Substitutions in a nanobody against a radical SAM protein

The target, a radical SAM protein from the TACK group or possibly one domain of it: MGTGERWSVGPDVVRLARKLALGCRLYFSGDALNSEGRKLFEEMARKLIYEHPELKGVVTRARRNPTLCNVLKVLERVLGEEAEKLVREGVEGPYAW

The starting nanobody: QVQLQESGGGLVQPGGSLRLSCAASGRISSDSWTSWFRQAPGKEREFVAVASESPRDIFYADSVQGRFTVSRDDAKNTVYLQMNSLKPEDTAVYYCAIWDFDVEVGLSVYWGQGTQVTVSS

Co-folded model of the target and the binder:
């Protein structure tokens, strides 16, 4: 039963999670999601909770306080270690923007 | 694997315009991200612009904001950089890069070989 839950995350959730992780400079202002980032996060979050209601707690915390830290905790549940790698590529890498 | 080829560079006078093209040889996912970087002689490569598949998700370096515009034509597998009001300090080799995501592999980044832009009187 455990493998079914992870494998039921739709490709749209994965794609949206990757956009949020790689695009921190586009979707965050200062330490929190900007207007476009909140739209993207909410679309991802609704789809994620539908498939994985056990993640409602971590999603609710990010909805209330959408700091990079809180959002990243949600992204890690979708992408695992890839989430931090993408954030690094977009912020700290040699080709960061 | 995707191969990228830039074109459209050349010599132009200050105040002039050029449009760079970046043609891809393989399929580019419609949700991939595209970017432009440039490198002047003796300097480090610097960021110019990045765009997602959404027209509202475009970010420009401060030095080109308001003068350069990124666009893409998914049907042609081509990304464009429209450069207006060119200045001598825009002289550089311009590179495109495509950031593609794969469910199994993760992030892949493909670079072109560059096209020279020279802004001189």
């Amino acid at each position: 039963m455990g493998t079914g839950e992870r494998w039921s995350v739709g490709p749209d959730v994965v794609r949206l999670a990757r956009k949020l992780a790689l695009g921190c400079r586009l979707y965050f202002s200062g330490d929190a999601l900007n207007s476009e980032g909140r739209k993207l996060f909410e679309e991802m979050a609704r789809k994620l909770i539908y498939e994985h209601p056990e993640l409602k707690g971590v999603v609710t915390r990010a909805r209330r306080n959408p700091t990079l830290c809180n959002v990243l905790k949600v992204l890690e549940r979708v992408l695992g270690e890839e989430a931090e790698k993408l954030v690094r590529e977009g912020v700290e890498g040699p080709y960061a923007w | 694997q995707v191969q990228l080829q830039e074109s459209g560079g050349g010599l132009v006078q200050p105040g002039g315009s050029l449009r760079l093209s970046c043609a891809a040889s393989g399929r580019i996912s419609s949700d991939s991200w595209t970017s432009w970087f440039r490198q002047a002689p003796g300097k480090e490569r610097e960021f110019v612009a990045v765009a997602s598949e959404s027209p509202r998700d475009i970010f420009y370096a401060d030095s080109v904001q308001g003068r350069f515009t990124v666009s893409r034509d998914d049907a042609k597998n081509t990304v464009y950089l429209q450069m207006n009001s060119l200045k001598p300090e825009d002289t550089a080799v311009y590179y495109c890069a495509i950031w593609d995501f794969d469910v199994e592999v993760g992030l892949s980044v493909y670079w072109g070989q560059g096209t020279q832009v020279t802004v001189s009187s």

The site is mostly helical. Its positively charged Arg15, Arg18 and Lys19 lie near hydrophobic Leu22 and Leu26, with Tyr27, acidic Glu36 and a loop bearing Tyr95 and Trp97 also in reach. Nanobody numbering is sequential, without an antibody scheme.

All structures and binding effects here come from modeling, and none has been checked by experiment. Every substitution is in the nanobody, and each mutant is made from and compared with the reference, the best design so far.

What happens with Ser52 to Arg in CDR2 and Phe101 to Pro in CDR3? Ser52 grazes target Lys19, while Phe101 rests on target Arg18 and Leu22. The mutant comes out far behind in the prediction, with no reliable binding arrangement. Positive charge near Lys19 or loss of the ring could each be responsible.

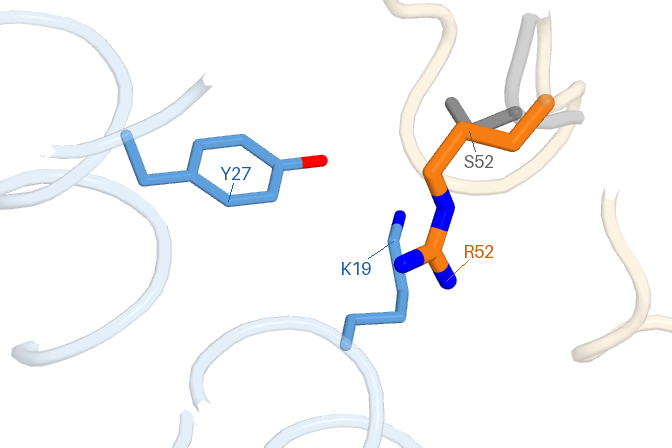
Ser52 to Arg near target Lys19 and Tyr27, with the mutant laid onto the earlier pose (old side chain gray, new orange, target residues blue). Here and below, any dashes link polar atoms that lie close in one sampled model; the description keeps to bonds found in a majority of the models.

How does Trp33 to Arg in CDR1 fare with Ser52 to Met? Trp33 covers target Lys19, Leu22, Gly23 and Trp97, and Ser52 skims Lys19. The prediction puts this pair far behind and finds no convincing complex. Arginine probably suits this largely nonpolar patch poorly, though methionine may contribute.

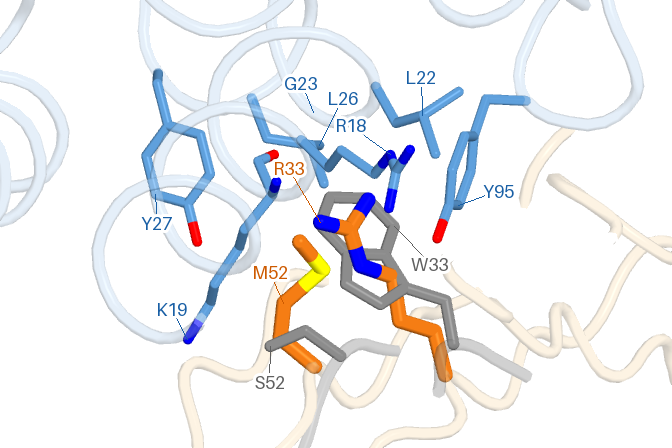
Trp33 to Arg and Ser52 to Met, with target residues including Lys19, Leu22 and Gly23.

What about Val50 to His, where the CDR2 valine lies against target Trp97? This substitution alone falls far behind in the prediction. The model cannot place the nanobody with confidence, suggesting that a larger, polar ring fits badly here.

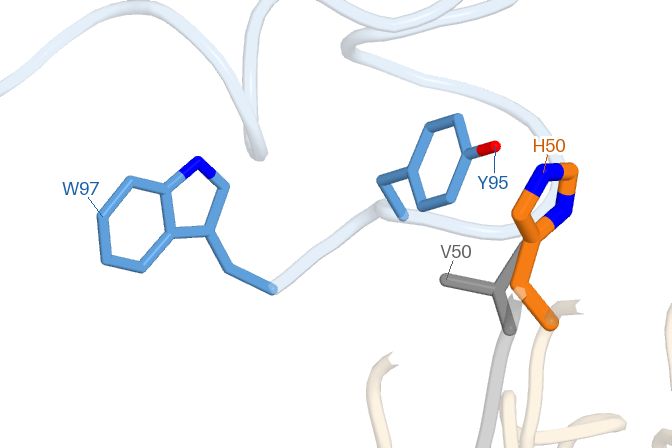
Val50 to His beside target Tyr95 and Trp97.

What follows from Ile58 to Val in CDR2 and Trp99 to Ile in CDR3? Ile58 has no lasting target contact, whereas Trp99 presses on target Leu22 and Trp97. The mutant comes out ahead in the prediction, and both substitutions enter the reference. Ile99 keeps the Trp97 contact but leaves Leu22, and Val58 stays off the target. A smaller side chain at 99 may ease crowding, but neither change is tested alone.

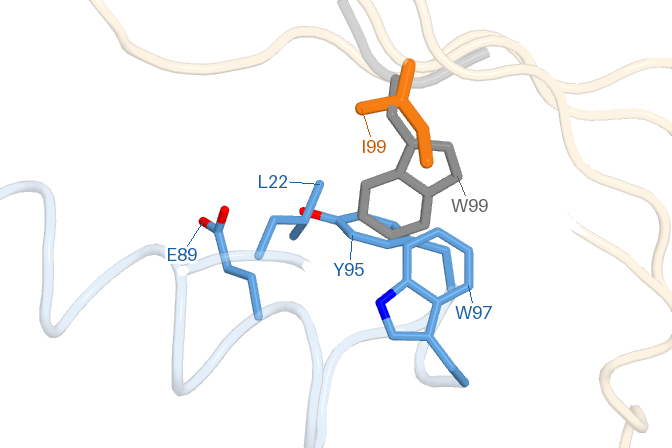
Trp99 to Ile among target Leu22, Glu89, Tyr95 and Trp97.

What does Glu53 to Gly do in CDR2, where the glutamate now only brushes target Lys19? The two designs come out about level in the prediction, so Glu53 stays. Glycine makes no steady contact, but the backbones of nanobody Asp31 and Ser54 hydrogen-bond to Lys19, and Pro55 meets target Leu40. These gains may offset a small loss.

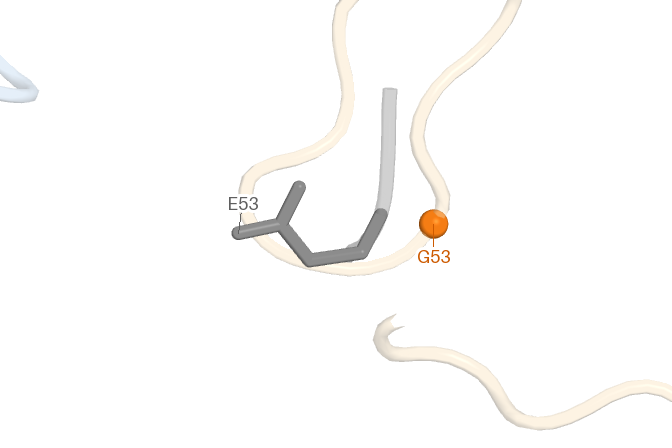
Glu53 to Gly, with the old binder laid onto the new pose and no target residue close enough to draw.

How do Phe101 to Leu and Gly106 to Thr work together in CDR3? Phe101 lies on target Arg18 and Leu22, and Gly106 lightly touches target Arg18 and Glu82. In the prediction, they finish far behind. Leu101 contacts Lys19 instead, and Thr106 makes no stable contact. Leucine may cover the helix less well than a flat ring, or threonine may disturb the loop.

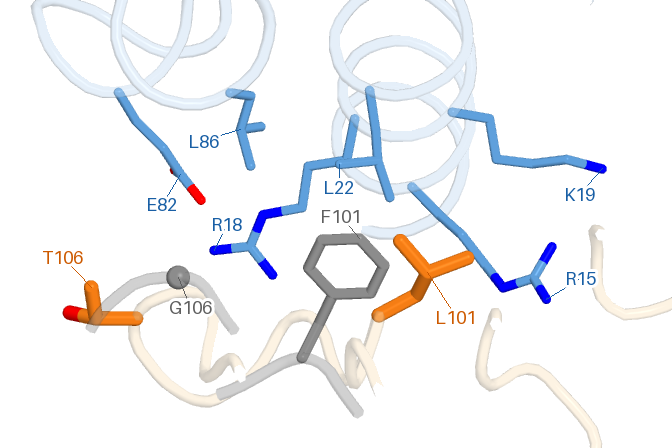
Phe101 to Leu and Gly106 to Thr, with target residues including Arg18, Lys19, Leu22 and Glu82.

What is the effect of Ser52 to Gln, now that the serine grazes target Tyr27? The predicted standing hardly moves, and serine is retained. Gln52 only skims Lys19 and Tyr27, while nanobody Asp31 gains a backbone hydrogen bond to Lys19. A flexible, neutral side chain seems to fit without adding much.

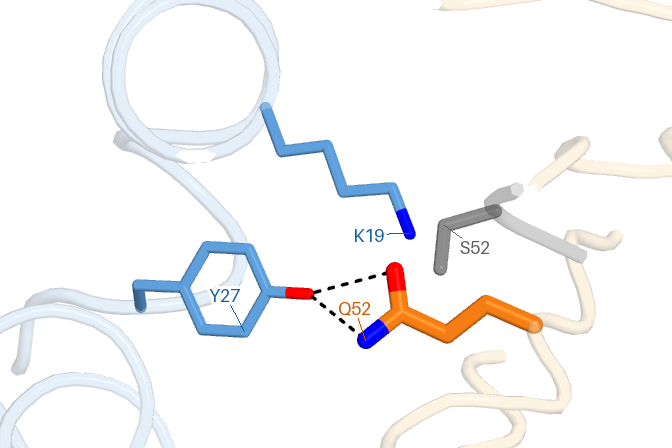
Ser52 to Gln near target Lys19 and Tyr27.

And Ser52 to Trp, starting from the same light contact with target Tyr27? The mutant lands far behind in the prediction, without a dependable pose. The rigid double ring is probably too large for the space.

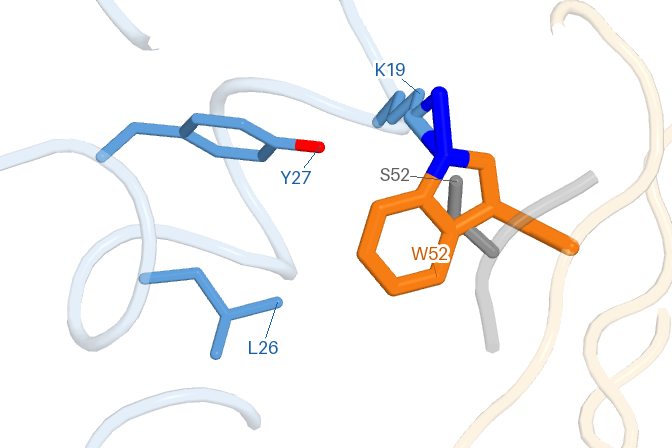
Ser52 to Trp beside target Lys19, Leu26 and Tyr27.

What comes of Ser52 to Phe with Asp102 to Asn in CDR3? The old residues just reach target Tyr27 and Arg18, respectively. This combination comes out behind in the prediction. Phe52 meets target Lys19 and Trp97, Asn102 has no steady partner, and the nanobody shifts, drawing its Trp33 off target Gly23. The ring may force that movement, although losing a negative charge near Arg18 could also matter.

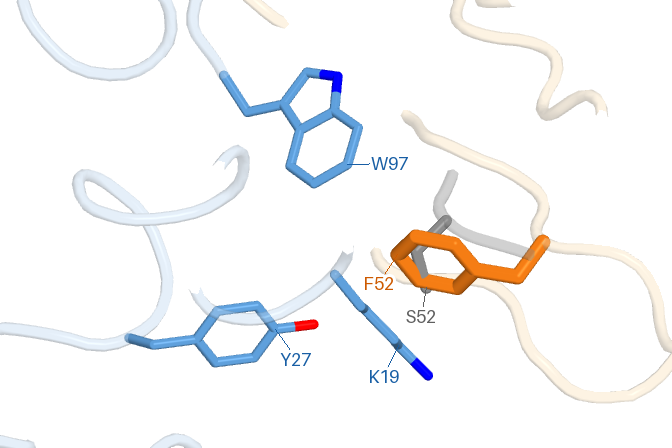
Ser52 to Phe with target Lys19, Tyr27 and Trp97.

Where does Ser52 to Leu with Leu107 to Pro stand? Ser52 brushes target Tyr27, and Leu107 in CDR3 sits on target Leu22 and Leu86. The prediction has it roughly even with the reference, which is unchanged. Leu52 settles against Tyr27 and Pro107 adds Arg18 to the two leucines, but nanobody Trp33 loses Leu22. Gains and losses may cancel.

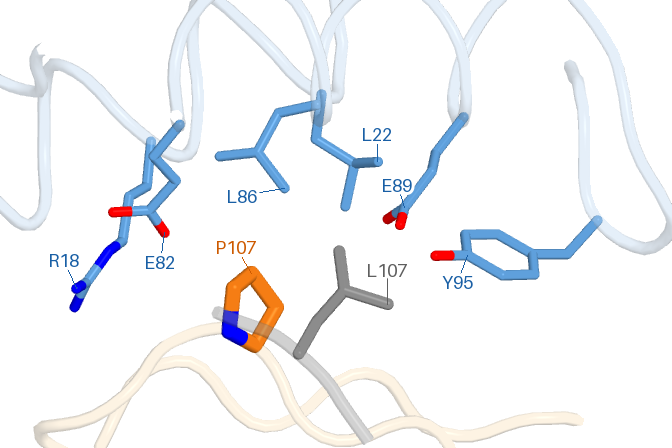
Leu107 to Pro, with target residues including Arg18, Leu22 and Leu86.

What results from Asp31 to Ser in CDR1 and Asp57 to Ala in CDR2? Asp31 by now scarcely reaches target Arg15, and Asp57 sits near target Glu36, also negative. The prediction places the mutant ahead, and both substitutions are carried forward. The Ser31 backbone hydrogen-bonds to target Lys19. Ala57 and nanobody Arg56 rest against Glu36, and Ser54 hydrogen-bonds to it. Relief of repulsion plausibly lets CDR2 close in, though the two effects cannot be separated.

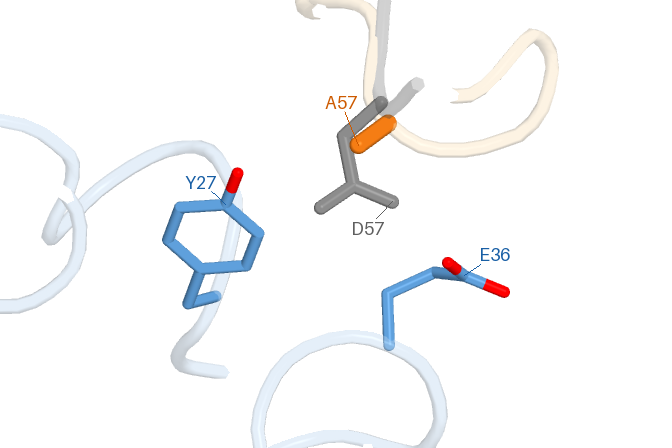
Asp57 to Ala near target Tyr27 and Glu36, with the old binder laid onto the new pose.

What does Trp33 to Phe change? The tryptophan currently spans target Lys19, Leu22, Gly23, Leu26, Tyr27 and Trp97. Phenylalanine comes out ahead in the prediction and joins the reference. It keeps all those partners except Trp97, while the Ser31 side chain now hydrogen-bonds to target Arg15 and Lys19. The smaller ring may let CDR1 seat more snugly on the helix.

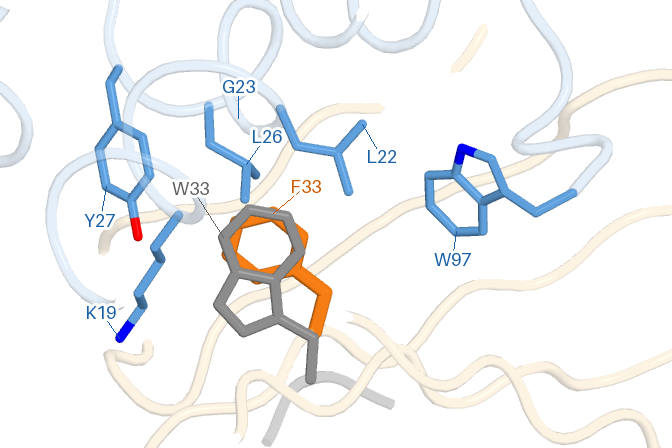
Trp33 to Phe against target Lys19, Leu22, Gly23, Leu26, Tyr27 and Trp97.

How does Glu53 to Trp turn out, given that the glutamate now forms a salt bridge with target Lys19? It drops far behind in the prediction. Trp53 finds no lasting partner, the pose moves, and Ser31 loses its hydrogen bonds to target Arg15 and Lys19. Since glycine was tolerated in an earlier reference, bulk may matter as well as the lost charge.

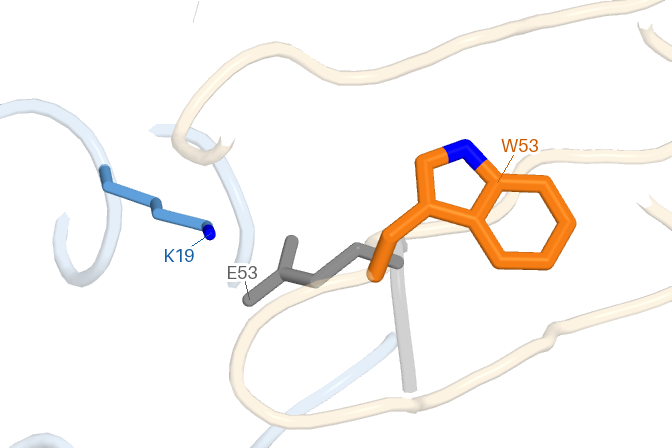
Glu53 to Trp near target Lys19.

What about Ser31 to Gln with Glu53 to Tyr? Ser31 hydrogen-bonds to target Arg15 and Lys19, and Glu53 pairs with that lysine. The mutant trails in the prediction. Gln31 preserves the bonding, but Tyr53 makes no steady contact, and nanobody Ser54 and Arg56 let go of target Glu36. Tyrosine is the likelier cause, given the result with tryptophan.

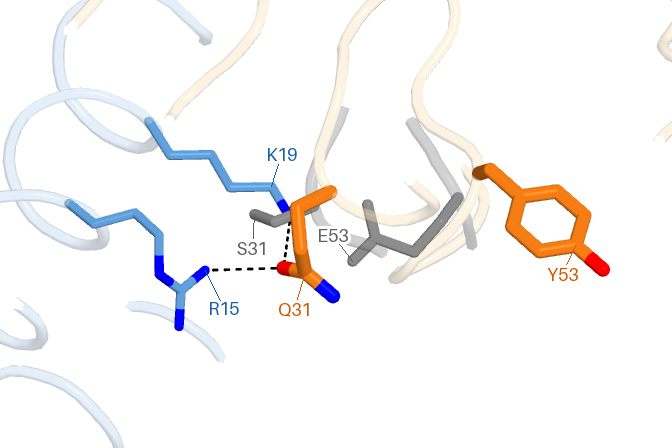
Ser31 to Gln and Glu53 to Tyr near target Arg15 and Lys19.

How do Ser31 to Asn and Ala57 to Ser compare with the reference? Ser31 bonds to target Arg15 and Lys19, while Ala57 leans on target Glu36. Together they come out behind in the prediction. Asn31 only grazes its partners, Ser57 contacts target Leu26 instead, and nanobody Phe101 and Val103 lose their packing against Arg15. A looser hold around Arg15 may explain this, but either substitution could contribute.

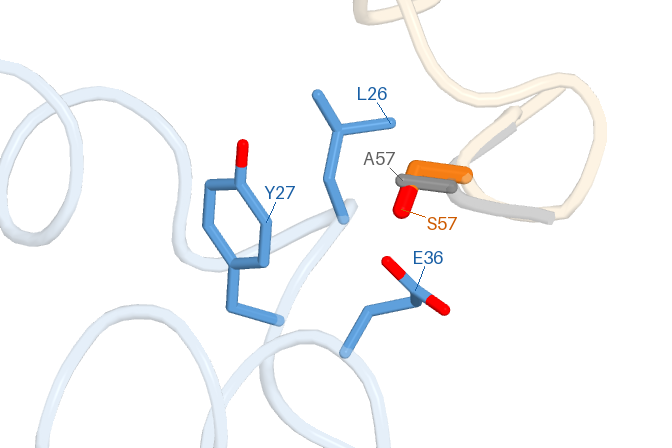
Ala57 to Ser with target Leu26, Tyr27 and Glu36.

What happens on combining Ser31 to Lys with Val109 to Ala? Ser31 bonds to target Arg15 and Lys19, and Val109 in CDR3 touches target Trp97. The prediction leaves this mutant far behind. Lys31 forms a salt bridge with target Glu43 and a backbone bond to Lys19 but gives up Arg15, and Ala109 loses Trp97. The new bridge apparently cannot make up for the lost contacts.

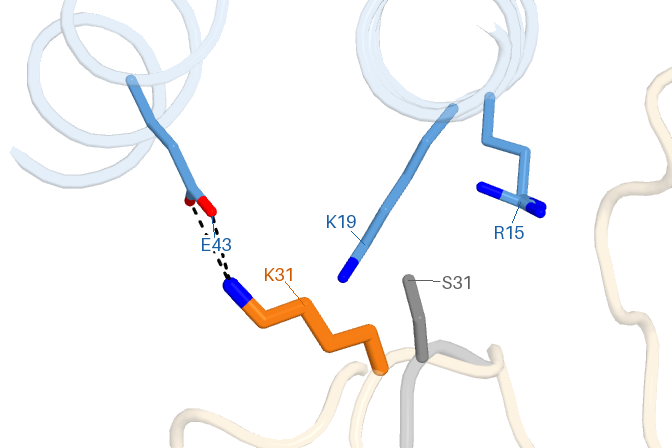
Ser31 to Lys among target Arg15, Lys19 and Glu43.

What is the result of Phe33 to Trp with Val50 to Tyr? Phe33 covers target Lys19, Leu22, Gly23, Leu26 and Tyr27, while Val50 now meets target Leu26 and Tyr95. The pair comes out far behind in the prediction. Trp33 keeps the same partners, Tyr50 trades Tyr95 for target Pro94, and Ser31 loses its hydrogen bonds. Crowding is plausible, as tryptophan at 33 and a ring at 50 each fared poorly before.

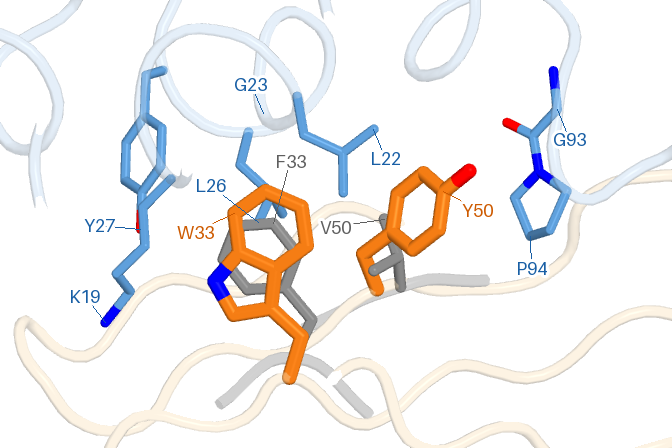
Phe33 to Trp and Val50 to Tyr, with target residues including Lys19, Leu22, Leu26 and Pro94.

The best design carries Asp31 to Ser, Trp33 to Phe, Asp57 to Ala, Ile58 to Val and Trp99 to Ile. It comes out far ahead of the start in the prediction, with a confidently modeled interface.

Its sequence: QVQLQESGGGLVQPGGSLRLSCAASGRISSSSFTSWFRQAPGKEREFVAVASESPRAVFYADSVQGRFTVSRDDAKNTVYLQMNSLKPEDTAVYYCAIIDFDVEVGLSVYWGQGTQVTVSS

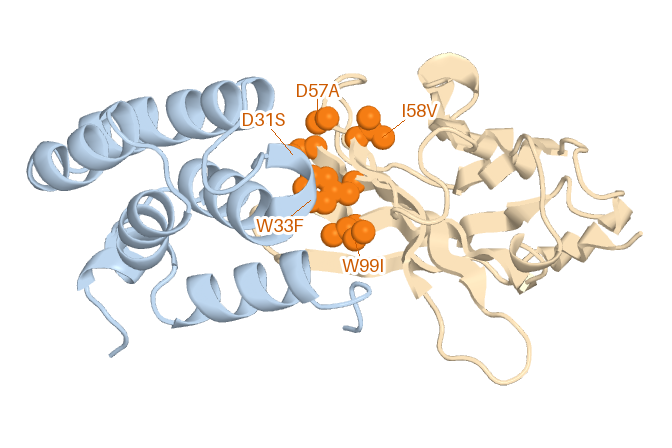
The final complex, with the target pale blue, the binder pale orange and side chains that differ from the start as orange spheres.

For this target, the predictions favor moderately sized hydrophobic side chains at the center. Phe33 covers the target helix from Lys19 to Tyr27, and Phe101 covers Arg15, Arg18, Lys19 and Leu22. Val50 fits against target Leu26 and Tyr95, Ile99 and Val109 meet the loop bearing Trp97, and Leu107 rests on Leu86. Around them, the favored design uses Ser31 to hydrogen-bond to target Arg15 and Lys19, Glu53 to pair with Lys19, and a small, uncharged Ala57 beside Glu36. Of these choices, only Phe33 is shown to improve the prediction by itself.

The predictions argue against rings at nanobody positions 50, 52 and 53, although 52 tolerates glutamine or leucine. With less certainty, since the substitutions came in pairs, they also discourage an acid at 57, positive charge at 31, 33 or 52, and giving up the ring at 101.